# Fitting a minibinder to a glutamine amidotransferase domain

The site on this glutamine amidotransferase domain-containing protein from Methanosarcinales mixes aromatic rings and leucines with charged side chains, most of them acidic. The chemical problem is to cover the nonpolar surface without depriving the neighboring charges of water or a partner. All structures and effects on binding described here are computed, and none has been tested experimentally.

Target sequence: MTDVMLIWDNPLLFEKLFEENGLKCQRVLSTSIGTPFLPACKCVIVPTGFANSAYTKILPGIERNSKAFEKFVSAGGSLVVFGALVTKYDHSWLPMQLTYIEKHGETHLHRVGEHEAQWIVENPGQMVECDGYFSETDGDIILRNDDDQAVMVVKKVGGGMIIATSVHEFPSPGFLGCVMENARRSKI

Starting binder, 86 residues: LHHLSEEELEELLEEIRERVLEIAEEHGIEIKAIRVFAIEDNNPRGLVSVDPTIKGDISIAEGKPFRRDIKDRLGHLVPMIIILNR

This is the structural model for those sequences.
């Protein structure tokens, strides 16, 4: 029974992170999205660098499958999208307005409102690495950097949610628990 | 990194590779494979990607001091080092 589906074309340390947290992970190519052979899962992860061809070839398969992502989230799935790692990226395949601007650096994280995903790092008083910020969005901004720019955005879509973040750290067990606890298994 | 010749860039990337292997040895970590490359379309940002594959079964937490040490000790060689292992 699959908990997390990781969209990437080669092994990632994220697979080990999920295993360490007792989560069953399946890594898939973006060309597999929307096929009948994929198991239902609670969470789909689009990793850091997904839009940069120097790191991966998955972007075209992601962009042409916008309906599959919307269906998955609407059915109660959690979709987590990390930083695009290109100068500017408009996420046209998401059912939300979300523009990413690449800006690498360390920052403190400033919480906006209350949301469990805000605890993506365990030590909020320390500097963390972010790879960018979101300059345009219709989602809820829940984390900002020291320059008051959005670095984590959440949007509910149907029964599920989308979390987009430019925090460039391995997510905490608490963040993973948040993502799983609020999700229903569905097919992408 | 645009200002470097191809030969100068290759020498820099090999130096970074060698130093990453030295840091791994200091941490007691065996490296199965390592990729070190410059991102050409990001040269104004000066990005160098370091992608080590660790041999054996260490936890994400056990590898964190090593990954941080790479950034702390080698960050002066280029404007930015990225470790893409998500």
């Amino acid at each position: 029974m699959t908990d997390v589906m990781l969209i990437w074309d080669n092994p990632l340390l994220f697979e080990k992170l999920f295993e360490e947290n007792g989560l069953k992970c399946q890594r898939v190519l973006s060309t597999s999205i929307g096929t009948p052979f994929l198991p239902a899962c609670k969470c789909v992860i689009v990793p850091t660098g997904f839009a940069n061809s120097a790191y991966t070839k998955i972007l075209p398969g992601i962009e042409r499958n916008s309906k599959a992502f919307e269906k998955f989230v609407s059915a109660g799935g959690s979709l987590v999208v990390f930083g695009a790692l290109v100068t500017k990226y408009d996420h046209s395949w998401l059912p939300m307005q979300l523009t990413y601007i690449e800006k690498h650096g360390e920052t403190h994280l400033h919480r906006v409102g209350e949301h469990e995903a805000q605890w993506i790092v365990e030590n909020p008083g320390q500097m963390v690495e972010c790879d960018g910020y979101f300059s345009e969005t219709d989602g809820d901004i829940i984390l900002r950097n020291d320059d008051d720019q959005a670095v984590m955005v959440v949007k509910k879509v149907g029964g599920g949610m989308i979390i987009a973040t430019s925090v460039h750290e391995f997510p905490s067990p608490g963040f993973l628990g948040c993502v799983m606890e609020n999700a229903r298994r569905s097919k992408i | 990194l645009h200002h470097l010749s191809e030969e100068e860039l290759e020498e820099l990337l090999e130096e970074i590779r060698e130093r990453v292997l030295e840091i791994a040895e200091e941490h007691g970590i065996e490296i199965k494979a390592i990729r070190v490359f410059a991102i050409e379309d990001n040269n104004p940002r000066g990005l160098v990607s370091v992608d080590p594959t660790i041999k054996g079964d260490i936890s994400i937490a056990e590898g964190k001091p090593f990954r941080r040490d790479i950034k702390d000790r080698l960050g002066h060689l280029v404007p930015m080092i990225i470790i893409l292992n998500r």

Each trial is compared with the working design, the best variant so far, which is initially the starting binder.

## The binder's strands and second helix

Trial 1 makes S49F/K71R. Binder S49, on strand 2, rests against target Y55, while K71, on helix 2, forms a salt bridge with target E129. The pair performs about the same as the working design in silico. F49 only grazes the target, and R71 keeps the bridge, though binder R68 loses its own to target E106. Arginine plausibly stands in for lysine, but the two mutations' effects cannot be separated.

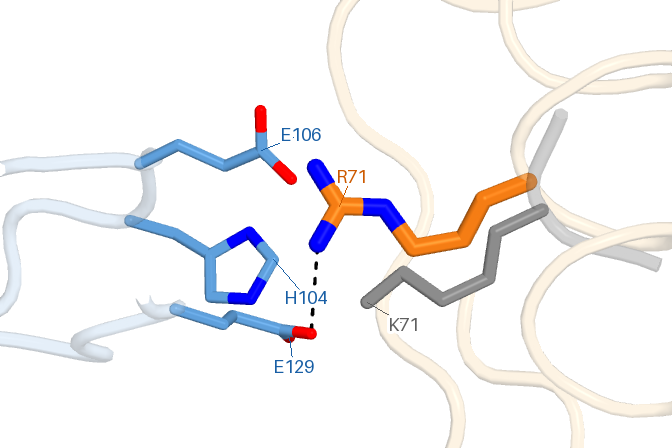
K71R near target H104, E106 and E129, with the old side chain gray, the new one orange and target residues blue. Each close-up shows one of several predicted models, with close polar atoms joined by dashes; the text counts only contacts that most of the models share.

Trial 2, I82V, shortens a strand 3 side chain that lies against target H104. The score is essentially unchanged. V82 merely brushes target Y55, L85, H104 and H168, which suggests that isoleucine's extra carbon contributes little.

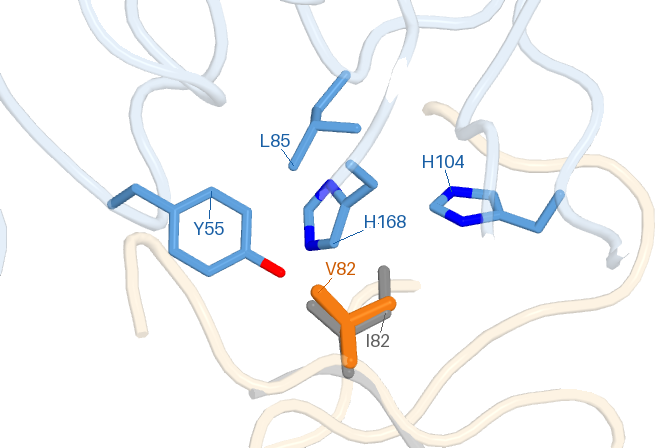
I82V with target Y55, L85, H104 and H168.

## The loops facing target K16, E20 and Y55

In trial 3, D57T replaces a loop aspartate that forms a salt bridge with target K16. The variant is far inferior by the score, and it cannot be placed reliably on the target. Threonine is uncharged, so loss of the ion pair is the likely cause.

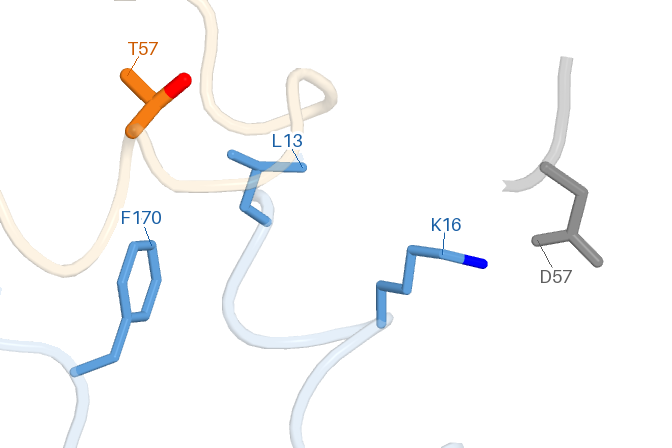
D57T laid onto the earlier pose, beside target L13, K16 and F170.

Trial 4 makes S59D in the same loop, where serine lightly touches target K16 and E20. It underperforms by a wide margin in silico, leaving no dependable binding geometry. A carboxylate here may repel E20, or cost more to strip of water than a small neutral group does.

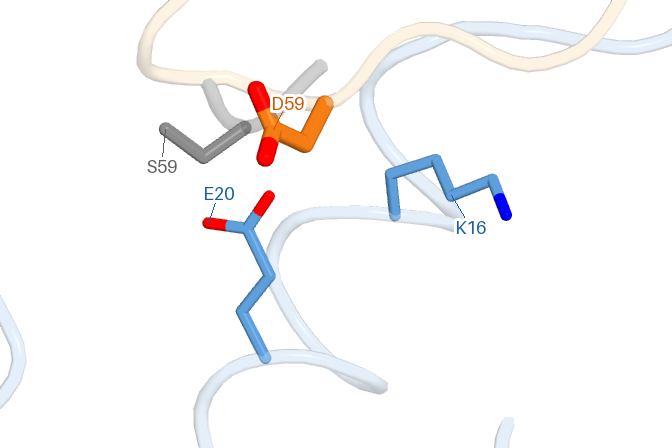
S59D beside target K16 and E20.

Trial 5, D57W/R86H, changes both the partner of target K16 and the binder's last residue, which contacts target F14, P47 and T48. By the score it is greatly inferior, and its placement is uncertain. Losing the charge at D57 could suffice, as trial 3 suggests, so the effect of H86 is unknown.

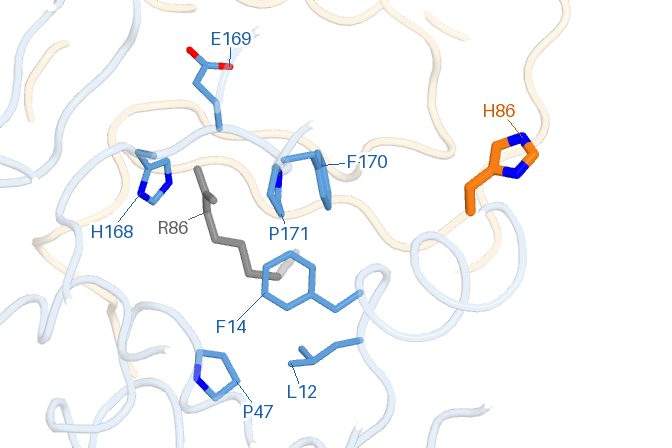
R86H laid onto the earlier pose, near target residues including F14, P47 and F170.

Trial 6 combines two loop mutations, I39V/S59T. Binder I39 leans on target Y55, and S59 skims target K16 and E20. The result is about level with the working design. V39 largely withdraws from Y55 while T59 settles against E20, so a small loss and a small gain may cancel.

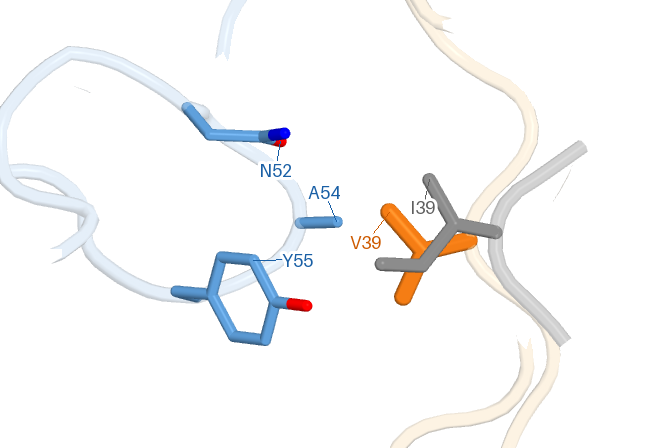
I39V with target N52, A54 and Y55.

Trial 7, S59R/M80L, alters the serine near target K16 and E20 along with a strand 3 methionine that contacts target H104. It heavily underperforms in silico, with no trustworthy pose. Arginine may be too large here or repel K16, although M80L could also be responsible.

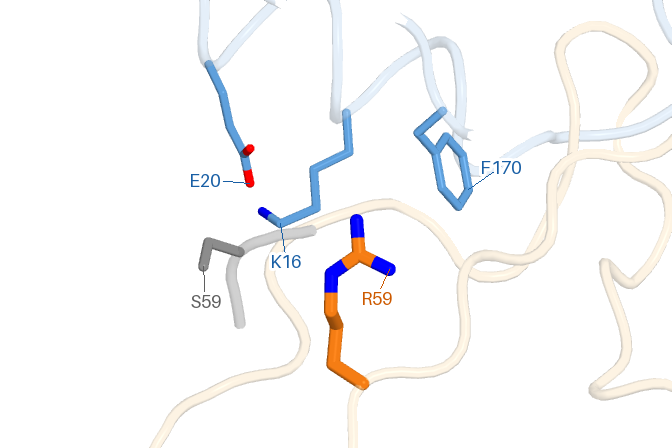
S59R laid onto the earlier pose, with target K16, E20 and F170.

Trial 8 makes I39W/N85G, at loop residues that touch target Y55 and F170, respectively. This variant is inferior by the score. W39 hydrogen-bonds to target Y55 and lies against both it and L85, whereas G85 retains only glancing contacts. Glycine may loosen the binder's tail, but neither mutation is tested alone. Added contacts at one position do not guarantee a better design.

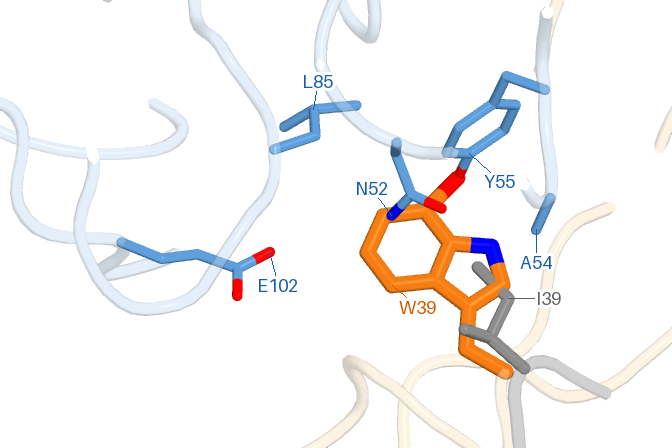
I39W among target N52, A54, Y55, L85 and E102.

Trial 9, S59H/R68V, changes the serine beside target K16 and E20 and the helix 2 arginine paired with target E106. In silico it underperforms severely, and no reliable arrangement emerges. A ring may fit poorly at position 59, and valine cannot form the salt bridge. Either could contribute.

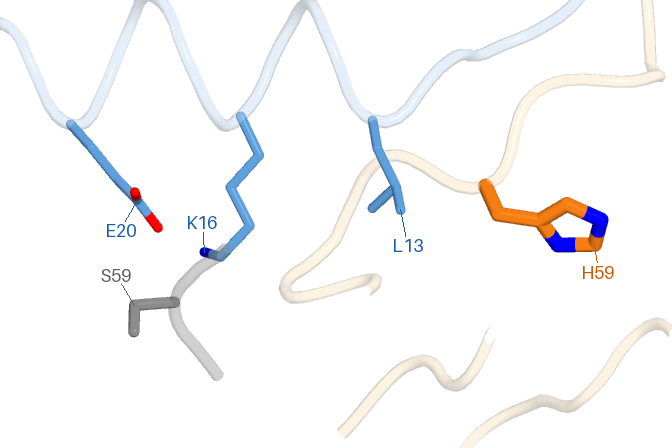
S59H laid onto the earlier pose, near target L13, K16 and E20.

## Strand 3, the tail and helix 2

Trial 10, I82H, puts a polar ring in place of the isoleucine against target H104. It underperforms in silico. H82 loses that contact and only grazes target Y55, while binder R86 leaves target F14 and T48. Those tail contacts also vanish without penalty in trial 2, so a preference for aliphatic side chains at position 82 is the likelier explanation.

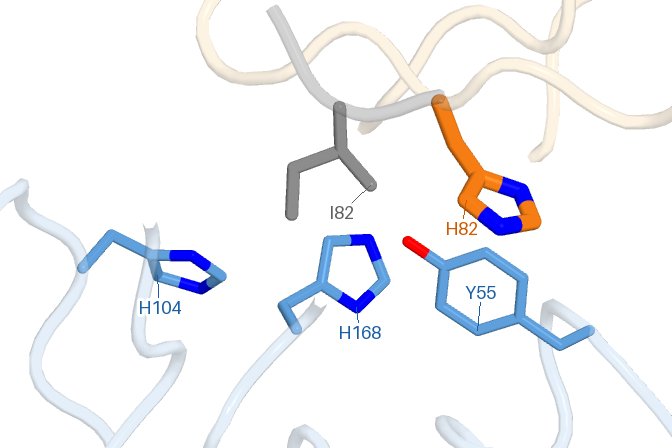
I82H with target Y55, H104 and H168.

Trial 11 makes S59T/I82V, at the serine skimming target K16 and E20 and the isoleucine touching target H104. The score shows no clear difference. T59 meets E20, and this time V82 stays against H104. Both positions appear to accept a conservative change.

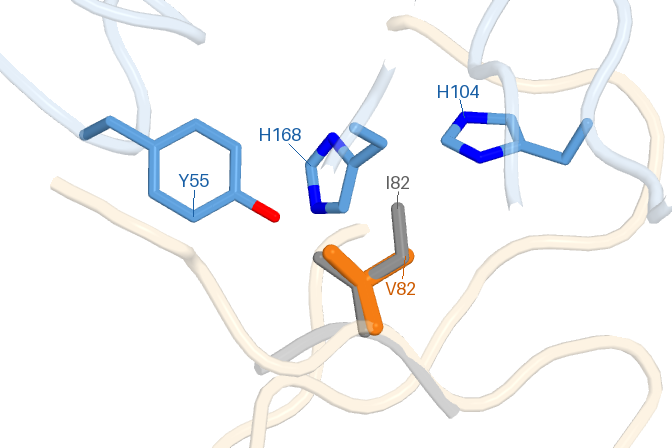
I82V beside target Y55, H104 and H168.

Trial 12, I60T/R68V, alters helix 2. Binder I60 nestles among target L13, L17, E20 and F170, with a backbone hydrogen bond to E20, and R68 pairs with target E106. The variant is far inferior by the score and has no convincing docked position. Threonine probably suits this largely hydrophobic patch poorly, though R68V prevents a clean attribution.

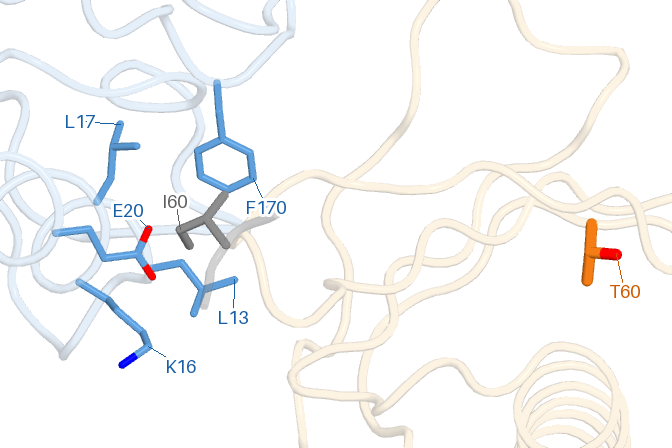
I60T laid onto the earlier pose, among target L13, K16, L17, E20 and F170.

Trial 13, R86K, swaps the terminal arginine lying against target F14, P47 and T48. The two designs are comparable in silico. K86 rests on target H168 and F170 instead, and binder N85 trades its F170 contact for a hydrogen bond to the backbone of target L13. The tail seems able to adopt more than one arrangement.

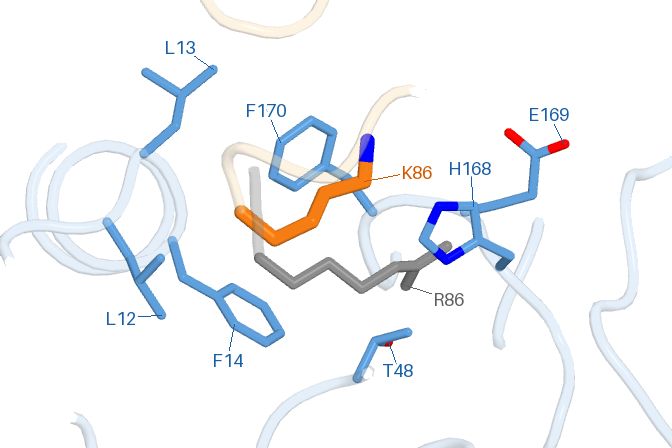
R86K near target residues including F14, T48, H168 and F170.

Trial 14, K71Q, neutralizes the lysine bridged to target E129. The score rates it inferior. Q71 still hydrogen-bonds to E129, but the ion pair is gone. Since arginine is accommodated in trial 1, positive charge is probably what this position supplies.

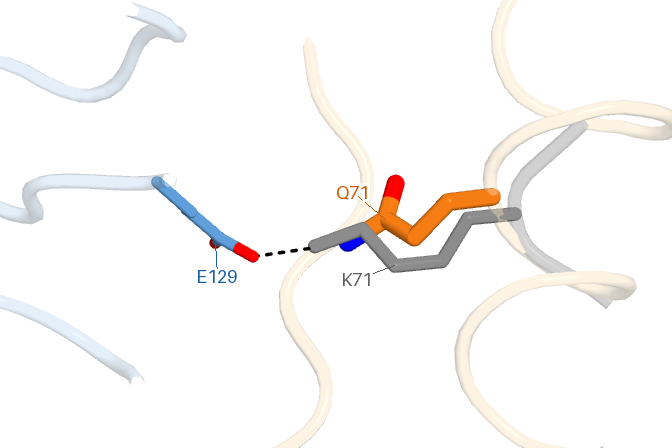
K71Q opposite target E129.

## Strand 2 and the preceding loop

The working design is still the starting binder when trial 15 makes D51L, at a strand 2 aspartate with no consistent target contact. The variant outperforms it by a large margin in silico and becomes the working design. L51 lies against target Y55, and the binder shifts. Binder I58 now meets target L13, K64 reaches target F170, and R67 leaves F170 for a salt bridge with target E129. Binder I82 and L84 lose their packing against target H104 and Y55, respectively. Leucine is probably easier to bury beside an aromatic ring than a carboxylate is, and the rearrangement may supply part of the gain.

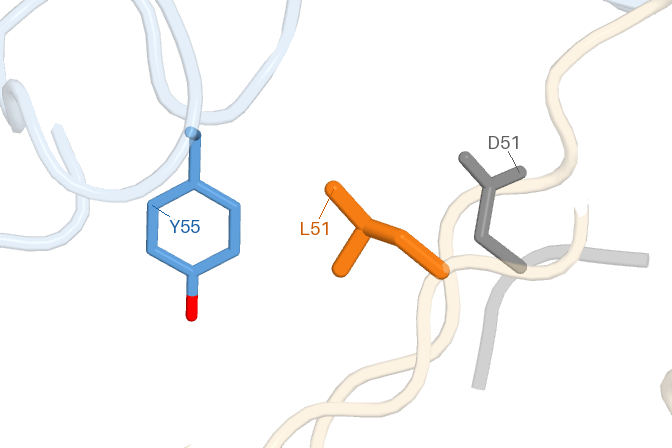
D51L beside target Y55.

Trial 16 adds D41S/S59T to the design carrying L51. Binder D41, in a loop, has no persistent target contact, and S59 now grazes target L13 and E20. The result is superior by the score, and both mutations are kept. S41 hydrogen-bonds to target E102, and binder E40 and N42 engage target T87, although binder P79 and M80 lose some packing. T59 only brushes target K16 and E20. Removing a negative charge may let the loop approach E102, but neither mutation is isolated.

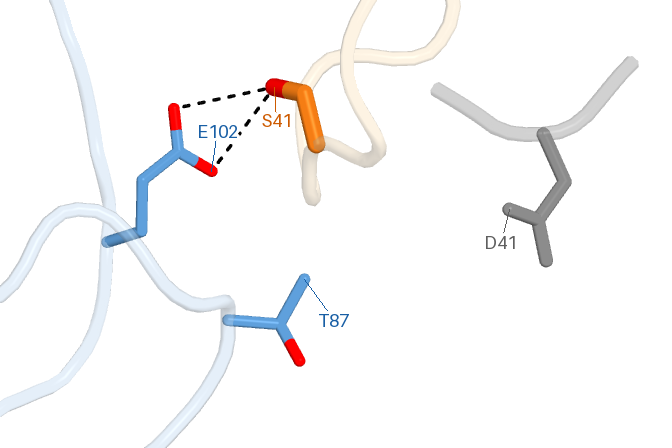
D41S with target T87 and E102, the old binder laid onto the new pose.

## The whole interface

The best design overall is D41S/D51L/S59T, which is far superior to the start by the score and has a confidently predicted interface.

Its sequence: LHHLSEEELEELLEEIRERVLEIAEEHGIEIKAIRVFAIESNNPRGLVSVLPTIKGDITIAEGKPFRRDIKDRLGHLVPMIIILNR

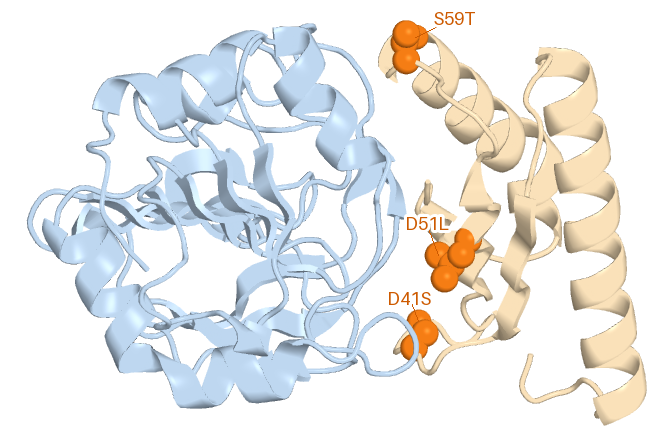
The final complex, with the target pale blue, the binder pale orange and side chains that differ from the start as orange spheres.

The predictions favor nonpolar cover for two parts of this target. Binder F37, I39, L51 and I83 gather around target Y55, with the strongest evidence for leucine over aspartate at position 51. Binder I60 covers target L13, L17 and F170, with I58 also touching L13.

Around these patches, they favor complementary charges: aspartate at binder position 57 for target K16, and a positive side chain at 71, which joins R67 in facing the target's glutamates. Small hydroxyl-bearing residues suit binder positions 41 and 59 in the best design. In the starting pose, position 82 accepts isoleucine or valine, and 86 accepts arginine or lysine.

The clearest things to avoid, by these predictions, are removing the charge at 57 or 71, aspartate at 59 and histidine at 82. Bulky residues at 59 and a polar residue at 60 also look unfavorable, though that evidence comes only from paired mutations.